Designing a minibinder for ribosomal protein bL25

The target is large ribosomal subunit protein bL25 from the Bacteroidota/Chlorobiota group.

Target sequence: MSEIVLKVKRREVGKTAAKQLRKKGLIPGVFYTKDVKAIPIVTEFKPLKPIVHTTETKIVRLQIEGEDKEYRCILKDVQIDPIRDTISHFDLYGIHEGTRLTIEVPIVLKGQAIGVREGGTLQQSLSKVKVKCLPDKIPSHFEIDISNLKIGKAIHISDIQSEGIEFELSPETVIVACLAPRVSGR

Starting binder: SLEEYVEYKRYRFVRNSQMFRRKIREGLRAGDFRAARRWLRLYRLFIRLFFRRLFRKIRRALQ

Folding the sequences together gives this model.
Amino acid sequence: MSEIVLKVKRREVGKTAAKQLRKKGLIPGVFYTKDVKAIPIVTEFKPLKPIVHTTETKIVRLQIEGEDKEYRCILKDVQIDPIRDTISHFDLYGIHEGTRLTIEVPIVLKGQAIGVREGGTLQQSLSKVKVKCLPDKIPSHFEIDISNLKIGKAIHISDIQSEGIEFELSPETVIVACLAPRVSGR
Amino acid sequence: SLEEYVEYKRYRFVRNSQMFRRKIREGLRAGDFRAARRWLRLYRLFIRLFFRRLFRKIRRALQ
Repeated sequence: MSEIVLKVKRREVGKTAAKQLRKKGLIPGVFYTKDVKAIPIVTEFKPLKPIVHTTETKIVRLQIEGEDKEYRCILKDVQIDPIRDTISHFDLYGIHEGTRLTIEVPIVLKGQAIGVREGGTLQQSLSKVKVKCLPDKIPSHFEIDISNLKIGKAIHISDIQSEGIEFELSPETVIVACLAPRVSGR
Repeated sequence: SLEEYVEYKRYRFVRNSQMFRRKIREGLRAGDFRAARRWLRLYRLFIRLFFRRLFRKIRRALQ
């Protein structure tokens, strides 16, 4: 699991304050832990980019201006404007060793499905999966090899190899399927 | 790397497409056809911008 430093400043709360920060090119966020009151924070896009623009789960070494203590946290959530492709808000969750946490882990498909080469359509139902695990068991992502995925077949949560990881979805939940080609009935 | 960028963009495409389809379905289910039409327009715009940005990045990486 890779680690990255993020320096942030405290900010004022509120919809208006957040909008003003975004107009200045800054990105509002929040840092919290299990029982700790949320700390409103703000940072710039460039340092945040490698944490957000990735399919890897990273440990963030959070440094809040004016504090000597460093927090280990993960990106719990991020809000991205899909039209502008800009980050609107981010959530950082503090890690405590020995305490399980719930985290969304990206699913990355590898290979090209046989069914797609034969004219089928790939349908990915899940891009992320929520898991509960200890911090030392957090996967950076789940890789799923779809090379042997034939038309009419699907890959389910139960097909993911996992050790020490509890999935919140049922084992039979579909991750990705290869659907039959839509052929004209004419 | 370009491969990592493409992986991330595919991930964003799947997630955003699911969101747009959900919003359209919710509008249709509620009988709010104005909202459903607005979300459909946004979905079409998203697709156009997504591929424009993706191809621009690929073109720059290949020179």

All structures and binding changes here are computer predictions, not laboratory measurements.

1. Should the binder edits Glu4Lys, Glu7Gln and Asn16Phe be avoided? No, they boost predicted binding. Along the binder's first helix, Lys4 gains a salt bridge to target Glu56, Gln7 turns packing against target Thr55 into a hydrogen bond, and Phe16 covers target Ile80 as well as Pro82. Binder Arg12 also pairs with target Asp85. The credit cannot be divided, and all three edits enter the baseline.

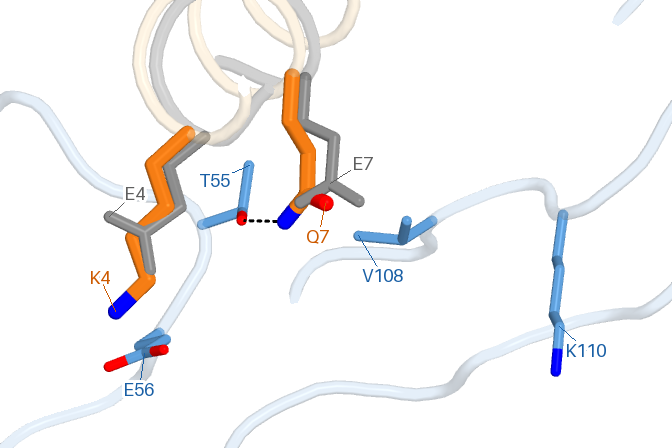
Glu7Gln and Glu4Lys near target Thr55, Glu56 and Val108, with old side chains gray, new ones orange and target residues blue. The close-ups each come from a single predicted structure, whose polar contacts are dashed; the discussion ignores those that don't recur across predictions.

2. Do Gln18Asn and Lys57Glu disrupt the binder's association with the target? No, they are predicted to promote it. The shorter Asn18 keeps the hydrogen bonds to the backbone of target Gln124 and Ser125, while Glu57, on the second helix, brings a like charge near target Asp85. Binder Arg15 gains a backbone hydrogen bond at target Val78, but the edited residues' contacts do not explain the improvement. Both edits join the baseline.

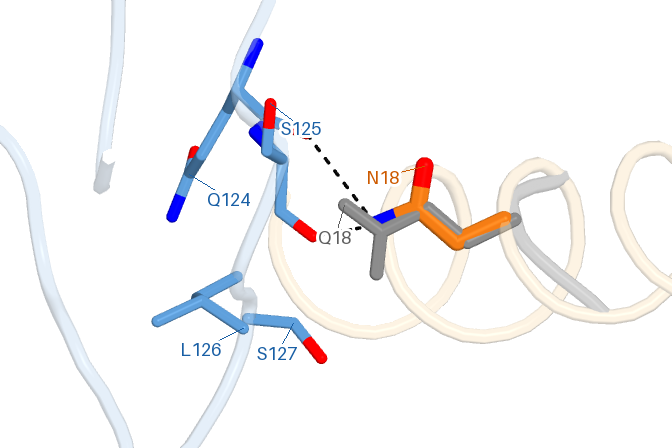
Gln18Asn beside target Gln124, Ser125, Leu126 and Ser127.

3. Is the variant with Phe16Trp and Phe20Tyr predicted to strengthen or weaken binding? To weaken it greatly. Trp16 still lies against target Ile80 and Pro82, but Tyr20 only grazes the proline that Phe20 rested on. Binder Arg12 and Arg15 lose their newly gained bonds. This nonpolar patch may suit plain phenyl rings better than larger, more polar ones. The baseline stands.

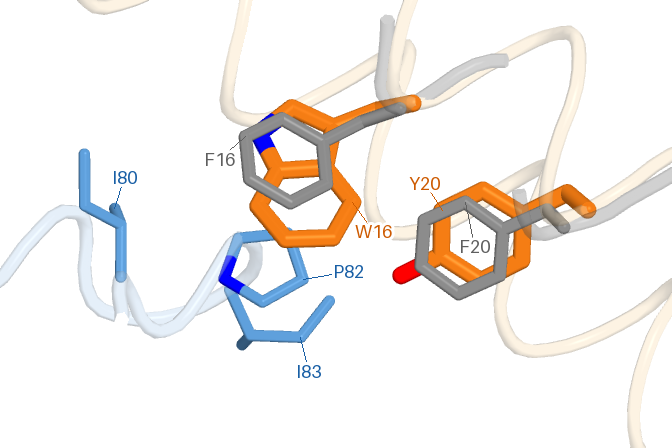
Phe16Trp and Phe20Tyr near target Ile80, Pro82 and Ile83.

4. Should Phe20Val and Arg53Phe be avoided? Together, yes: predicted binding drops sharply. The variant has no reliable docking position, so its contacts are unknown. In the baseline, binder Phe20 rests on target Pro82, and binder Arg53 hydrogen-bonds to the backbone of target Ile83 while lying against Asp85. Valine has less reach, and a phenyl ring cannot donate that bond. Neither edit is kept.

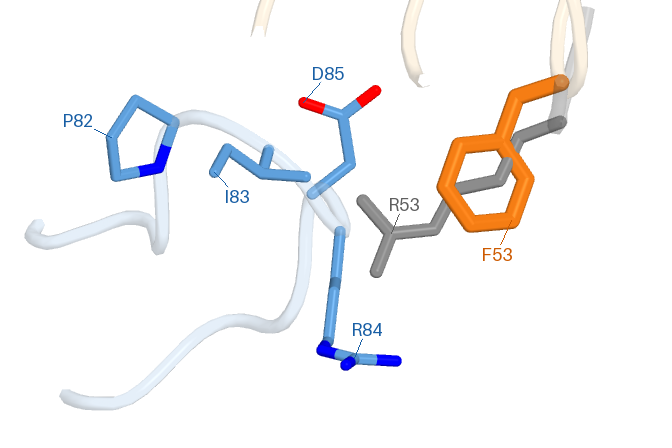
Arg53Phe with target Pro82, Ile83, Arg84 and Asp85.

5. Do Tyr8Phe, Arg12Lys and Val14Ile disrupt association? No, predicted association is essentially unaffected. Phe8 holds target His53 and Thr54 but lets go of Thr55. Lys12 keeps the salt bridge to target Asp85 without the packing on Ile80, and Ile14 meets target Gln124 and Ser127 as valine did. These similar side chains seem to preserve what matters, and the baseline stays.

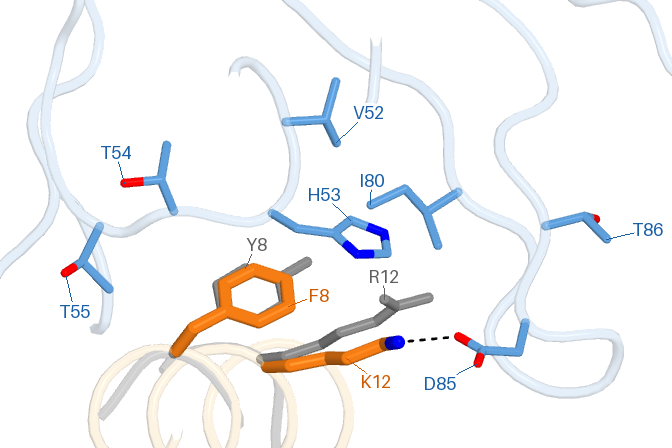
Tyr8Phe and Arg12Lys near target His53, Thr54, Thr55, Ile80 and Asp85.

6. Are Lys4Ala, Gln7Lys and Leu45Phe expected to strengthen or weaken binding? To weaken it. Ala4 gives up the salt bridge to target Glu56, and Lys7 loses both the hydrogen bond to target Thr55 and the packing on Val108. Phe45 meets target Ile83 as leucine did. The contacts point toward the first helix without singling out an edit, and the variant is dropped.

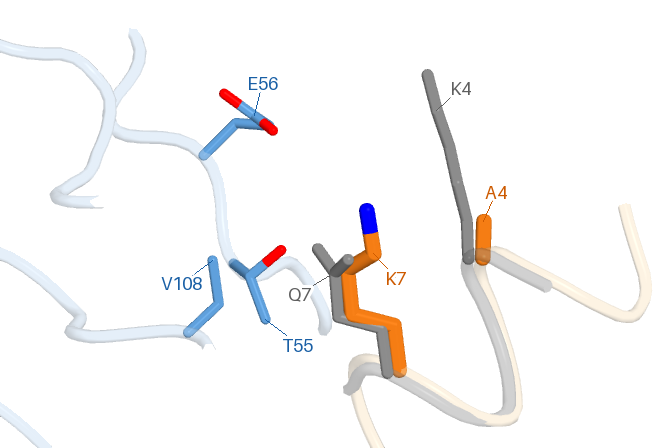
Gln7Lys and Lys4Ala near target Thr55, Glu56 and Val108.

7. Should Lys4Ser and Tyr8Phe be avoided? Not necessarily; they are predicted to be neutral. Ser4 makes no bridge to target Glu56, and Phe8 again keeps target His53 and Thr54. Both the bridge and the tyrosine hydroxyl look dispensable, which makes Gln7Lys a likelier cause of the previous loss. The baseline is unchanged.

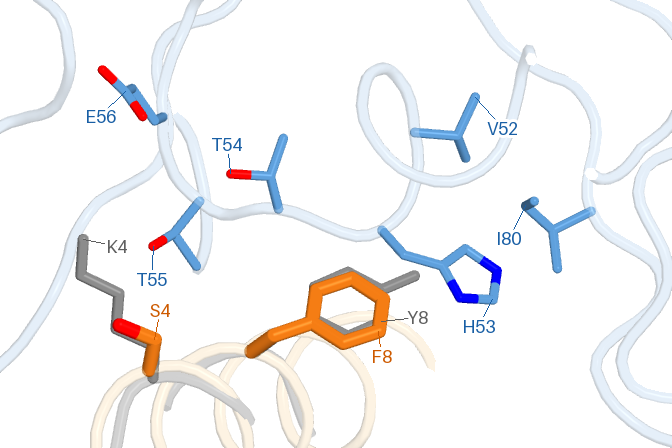
Tyr8Phe and Lys4Ser near target His53, Thr54, Thr55 and Glu56.

8. Do Arg10Phe, Val14Ile and Arg53Tyr disrupt association? Yes, severely, in the prediction. Phe10 loses arginine's hydrogen bond to target Gln124, and Tyr53 makes no lasting contact in place of those with target Ile83 and Asp85. Binder Arg12 shifts from target Ile80 toward Pro82. Ile14 keeps its contacts and was tolerated earlier, so suspicion falls on the lost arginines. The baseline stands.

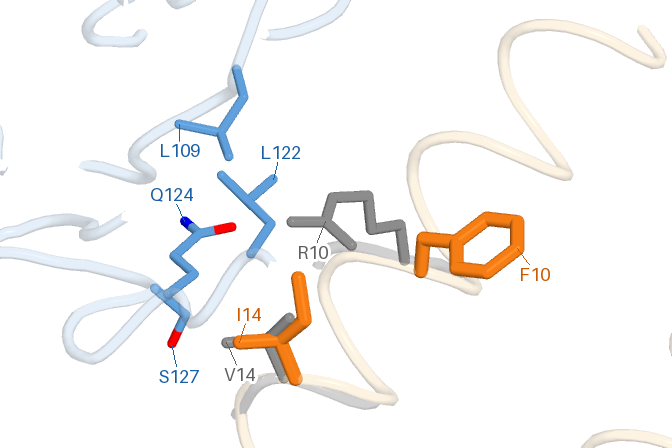
Val14Ile and Arg10Phe near target Leu109, Leu122, Gln124 and Ser127.

9. Are Tyr8His and Arg10Ile predicted to strengthen or weaken binding? To weaken it. His8 stays against target His53 and Thr54 and adds a hydrogen bond to the latter's backbone, but leaves Thr55. Ile10 cannot replace arginine's hydrogen bond to target Gln124. Either the smaller ring or the missing donor could be responsible, and neither edit is kept.

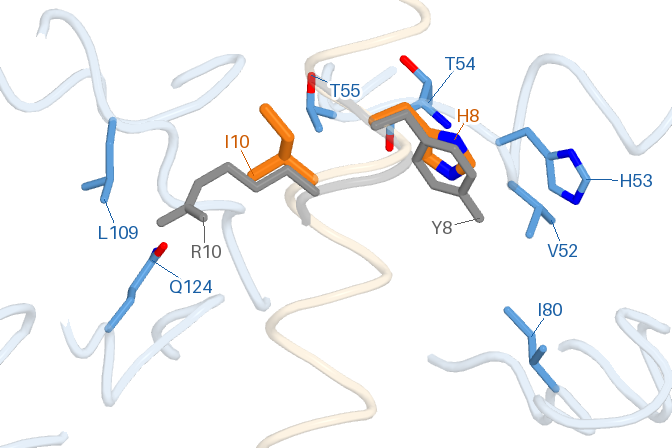
Tyr8His and Arg10Ile near target His53, Thr54, Thr55 and Gln124.

10. Should Arg10Gln, Phe16Lys and Phe46Met be avoided? As a set, yes: predicted binding drops. Gln10 also misses target Gln124. Lys16 gains a salt bridge to target Asp85 and a backbone hydrogen bond at Pro82, but leaves Ile80. Met46 only brushes the proline that Phe46 covered, and binder Leu49 slips off target Ile83. The new polar bonds apparently cannot repay these losses, so the baseline stays.

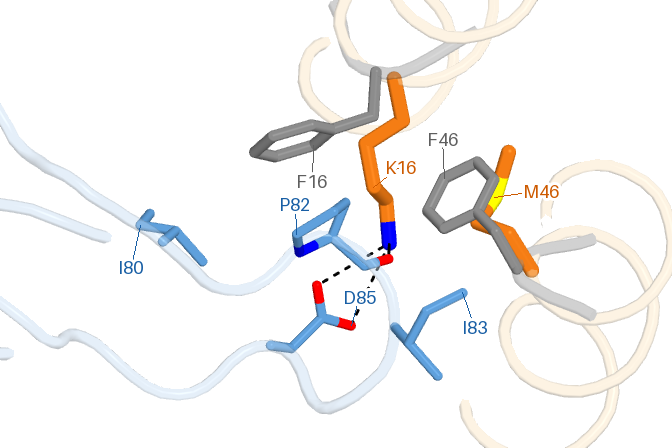
Phe16Lys and Phe46Met near target Ile80, Pro82, Ile83 and Asp85.

11. Do Arg15Glu, Arg21Glu and Arg44Pro disrupt association? No, they are predicted to promote it. Binder Arg15 sat near the like charge of target Lys128, and Glu15 forms a salt bridge there instead. Binder Tyr11 also settles against that lysine, though the hydrogen bond to target Val78 and binder Arg12's bridge to target Asp85 disappear. Positions 21 and 44 make no lasting target contact before or after, so the charge reversal at 15 is the likeliest cause. All three edits enter the baseline.

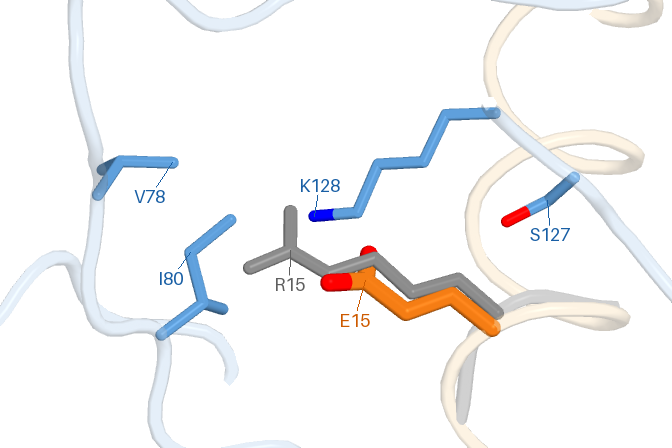
Arg15Glu near target Val78, Ile80, Ser127 and Lys128.

12. Are Lys4Glu, Phe33Tyr and Leu54Phe expected to strengthen or weaken binding? Neither; predicted binding stays about the same. Glu4 gives up the bridge to target Glu56, further evidence that it contributes little. Binder positions 33 and 54, on the second helix, stay clear of the interface. The baseline is retained.

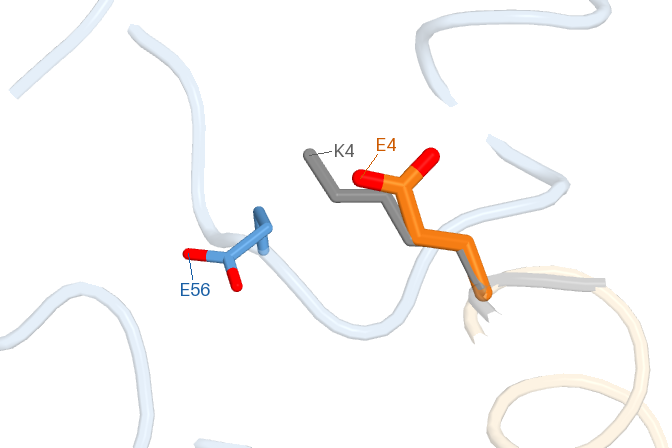
Lys4Glu beside target Glu56.

13. Should Tyr8Thr and Arg12Trp be avoided? As a pair, yes: modelled binding falls. Thr8 still touches target His53 and Thr54. Trp12 keeps arginine's current contacts, a backbone hydrogen bond at target Val52 and packing on Ile80, and adds packing on Val52. Farther along, binder Glu15 gains contacts while Asn18 loses its bond to target Gln124, perhaps because the helix sits differently. The contacts leave the cause unclear, and the baseline stands.

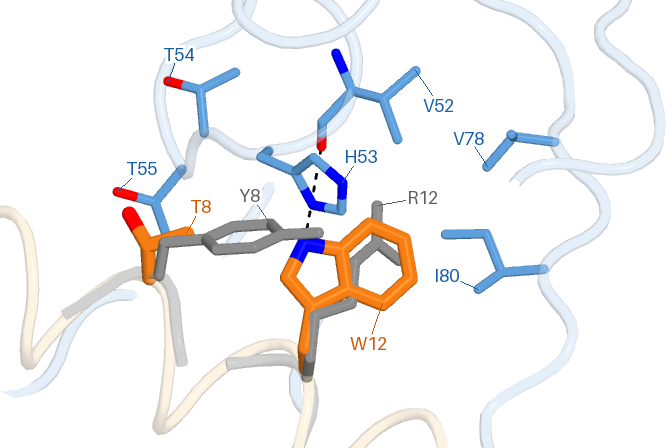
Arg12Trp and Tyr8Thr near target Val52, His53, Thr54 and Ile80.

14. Do Val14Asn, Phe16Met and Leu42Phe disrupt association? Yes, they are predicted to. Asn14 trades packing on target Gln124 and Ser127 for a hydrogen bond to Gln124. Met16 still reaches target Ile80 and Pro82, and Phe42 skims target Ile83 as leucine did. A polar group at 14 or a flexible chain at 16 may fit less snugly. None is carried forward.

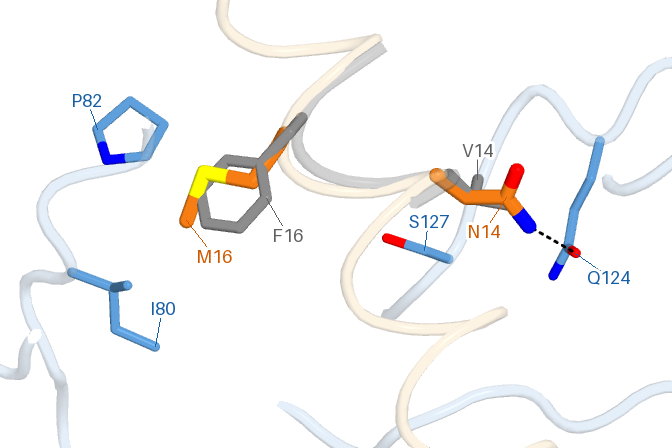
Val14Asn and Phe16Met near target Ile80, Pro82, Gln124 and Ser127.

15. Are Lys4Asn and Arg53Ala predicted to strengthen or weaken binding? To weaken it greatly. Asn4 loses the bridge to target Glu56, and Ala53 reaches neither target Ile83 nor Asp85. Binder Gln7 and Leu49 also lose their contacts. Since position 4 has tolerated serine and glutamate, the likely cause is removing Arg53, which may anchor the second helix. The baseline stays.

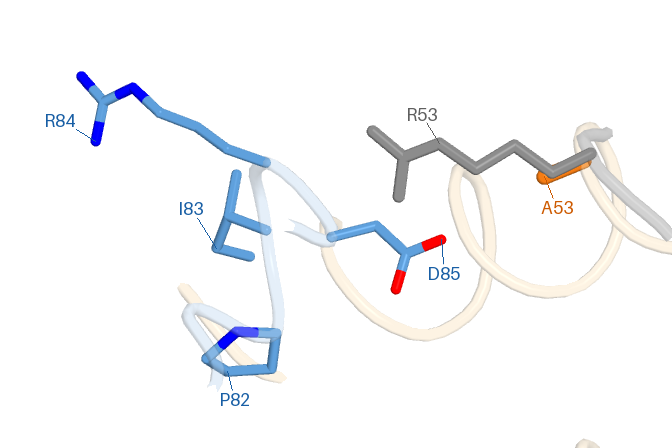
Arg53Ala near target Pro82, Ile83, Arg84 and Asp85.

16. Should Gln7Pro, Lys9Arg and Asn18Gln be avoided? Together, yes: predicted binding falls steeply, and no dependable arrangement of the complex emerges. Proline cannot make Gln7's hydrogen bond to target Thr55 and may distort the first helix. Binder Lys9 only grazed target Asp85, and glutamine at 18 bonded to the target in the starting design. Proline is therefore the main suspect, and the variant is dropped.

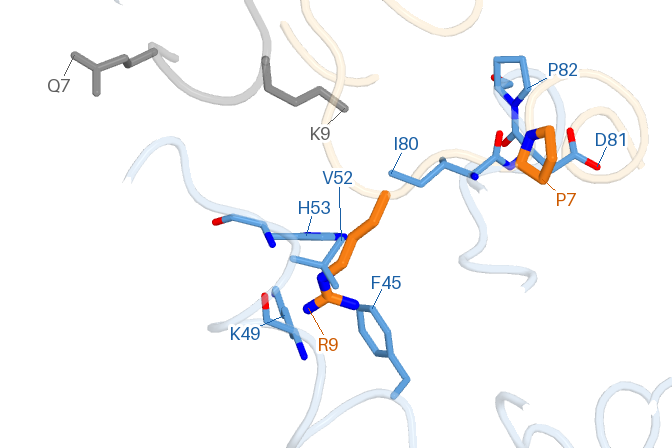
Gln7Pro and Lys9Arg, with the variant laid onto the baseline's pose, shown with target Val52, His53, Ile80 and Pro82.

The best design is variant 11, carrying Glu4Lys, Glu7Gln, Arg15Glu, Asn16Phe, Gln18Asn, Arg21Glu, Arg44Pro and Lys57Glu. It is predicted, with a confidently modelled interface, to bind far better than the starting design.

Final binder: SLEKYVQYKRYRFVEFSNMFERKIREGLRAGDFRAARRWLRLYPLFIRLFFRRLFREIRRALQ

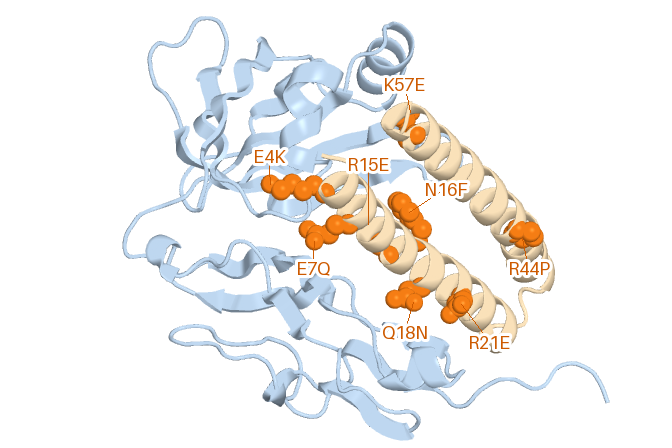
The final complex, with the target pale blue, the binder pale orange and side chains that differ from the start as orange spheres.

What does this target want? The predictions favor nonpolar cover for its Ile80, Pro82 and Ile83, supplied by phenylalanines at binder positions 16, 20 and 46 and leucines at 45 and 49. Beside them they favor binder Arg53, bonded to the backbone of target Ile83; every variant lacking it fares far worse.

Along the binder's first helix, they favor Gln7 against target Thr55 and Val108, tyrosine or phenylalanine at 8 against target His53 and Thr54, and Tyr11 across target Thr55, Pro106, Ser127 and Lys128. Position 12 accepts arginine or lysine, and 14 valine or isoleucine. Glu15 complements target Lys128, and Asn18 bonds to the backbone of target Gln124 and Ser125. Position 4 is forgiving.

They argue against a positive charge facing target Lys128, proline at binder position 7, and replacing the phenylalanines around target Pro82. Variants lacking binder Arg10 also fare worse, although it makes no steady contact in the final model. Because the edits come in groups, each preference remains an inference.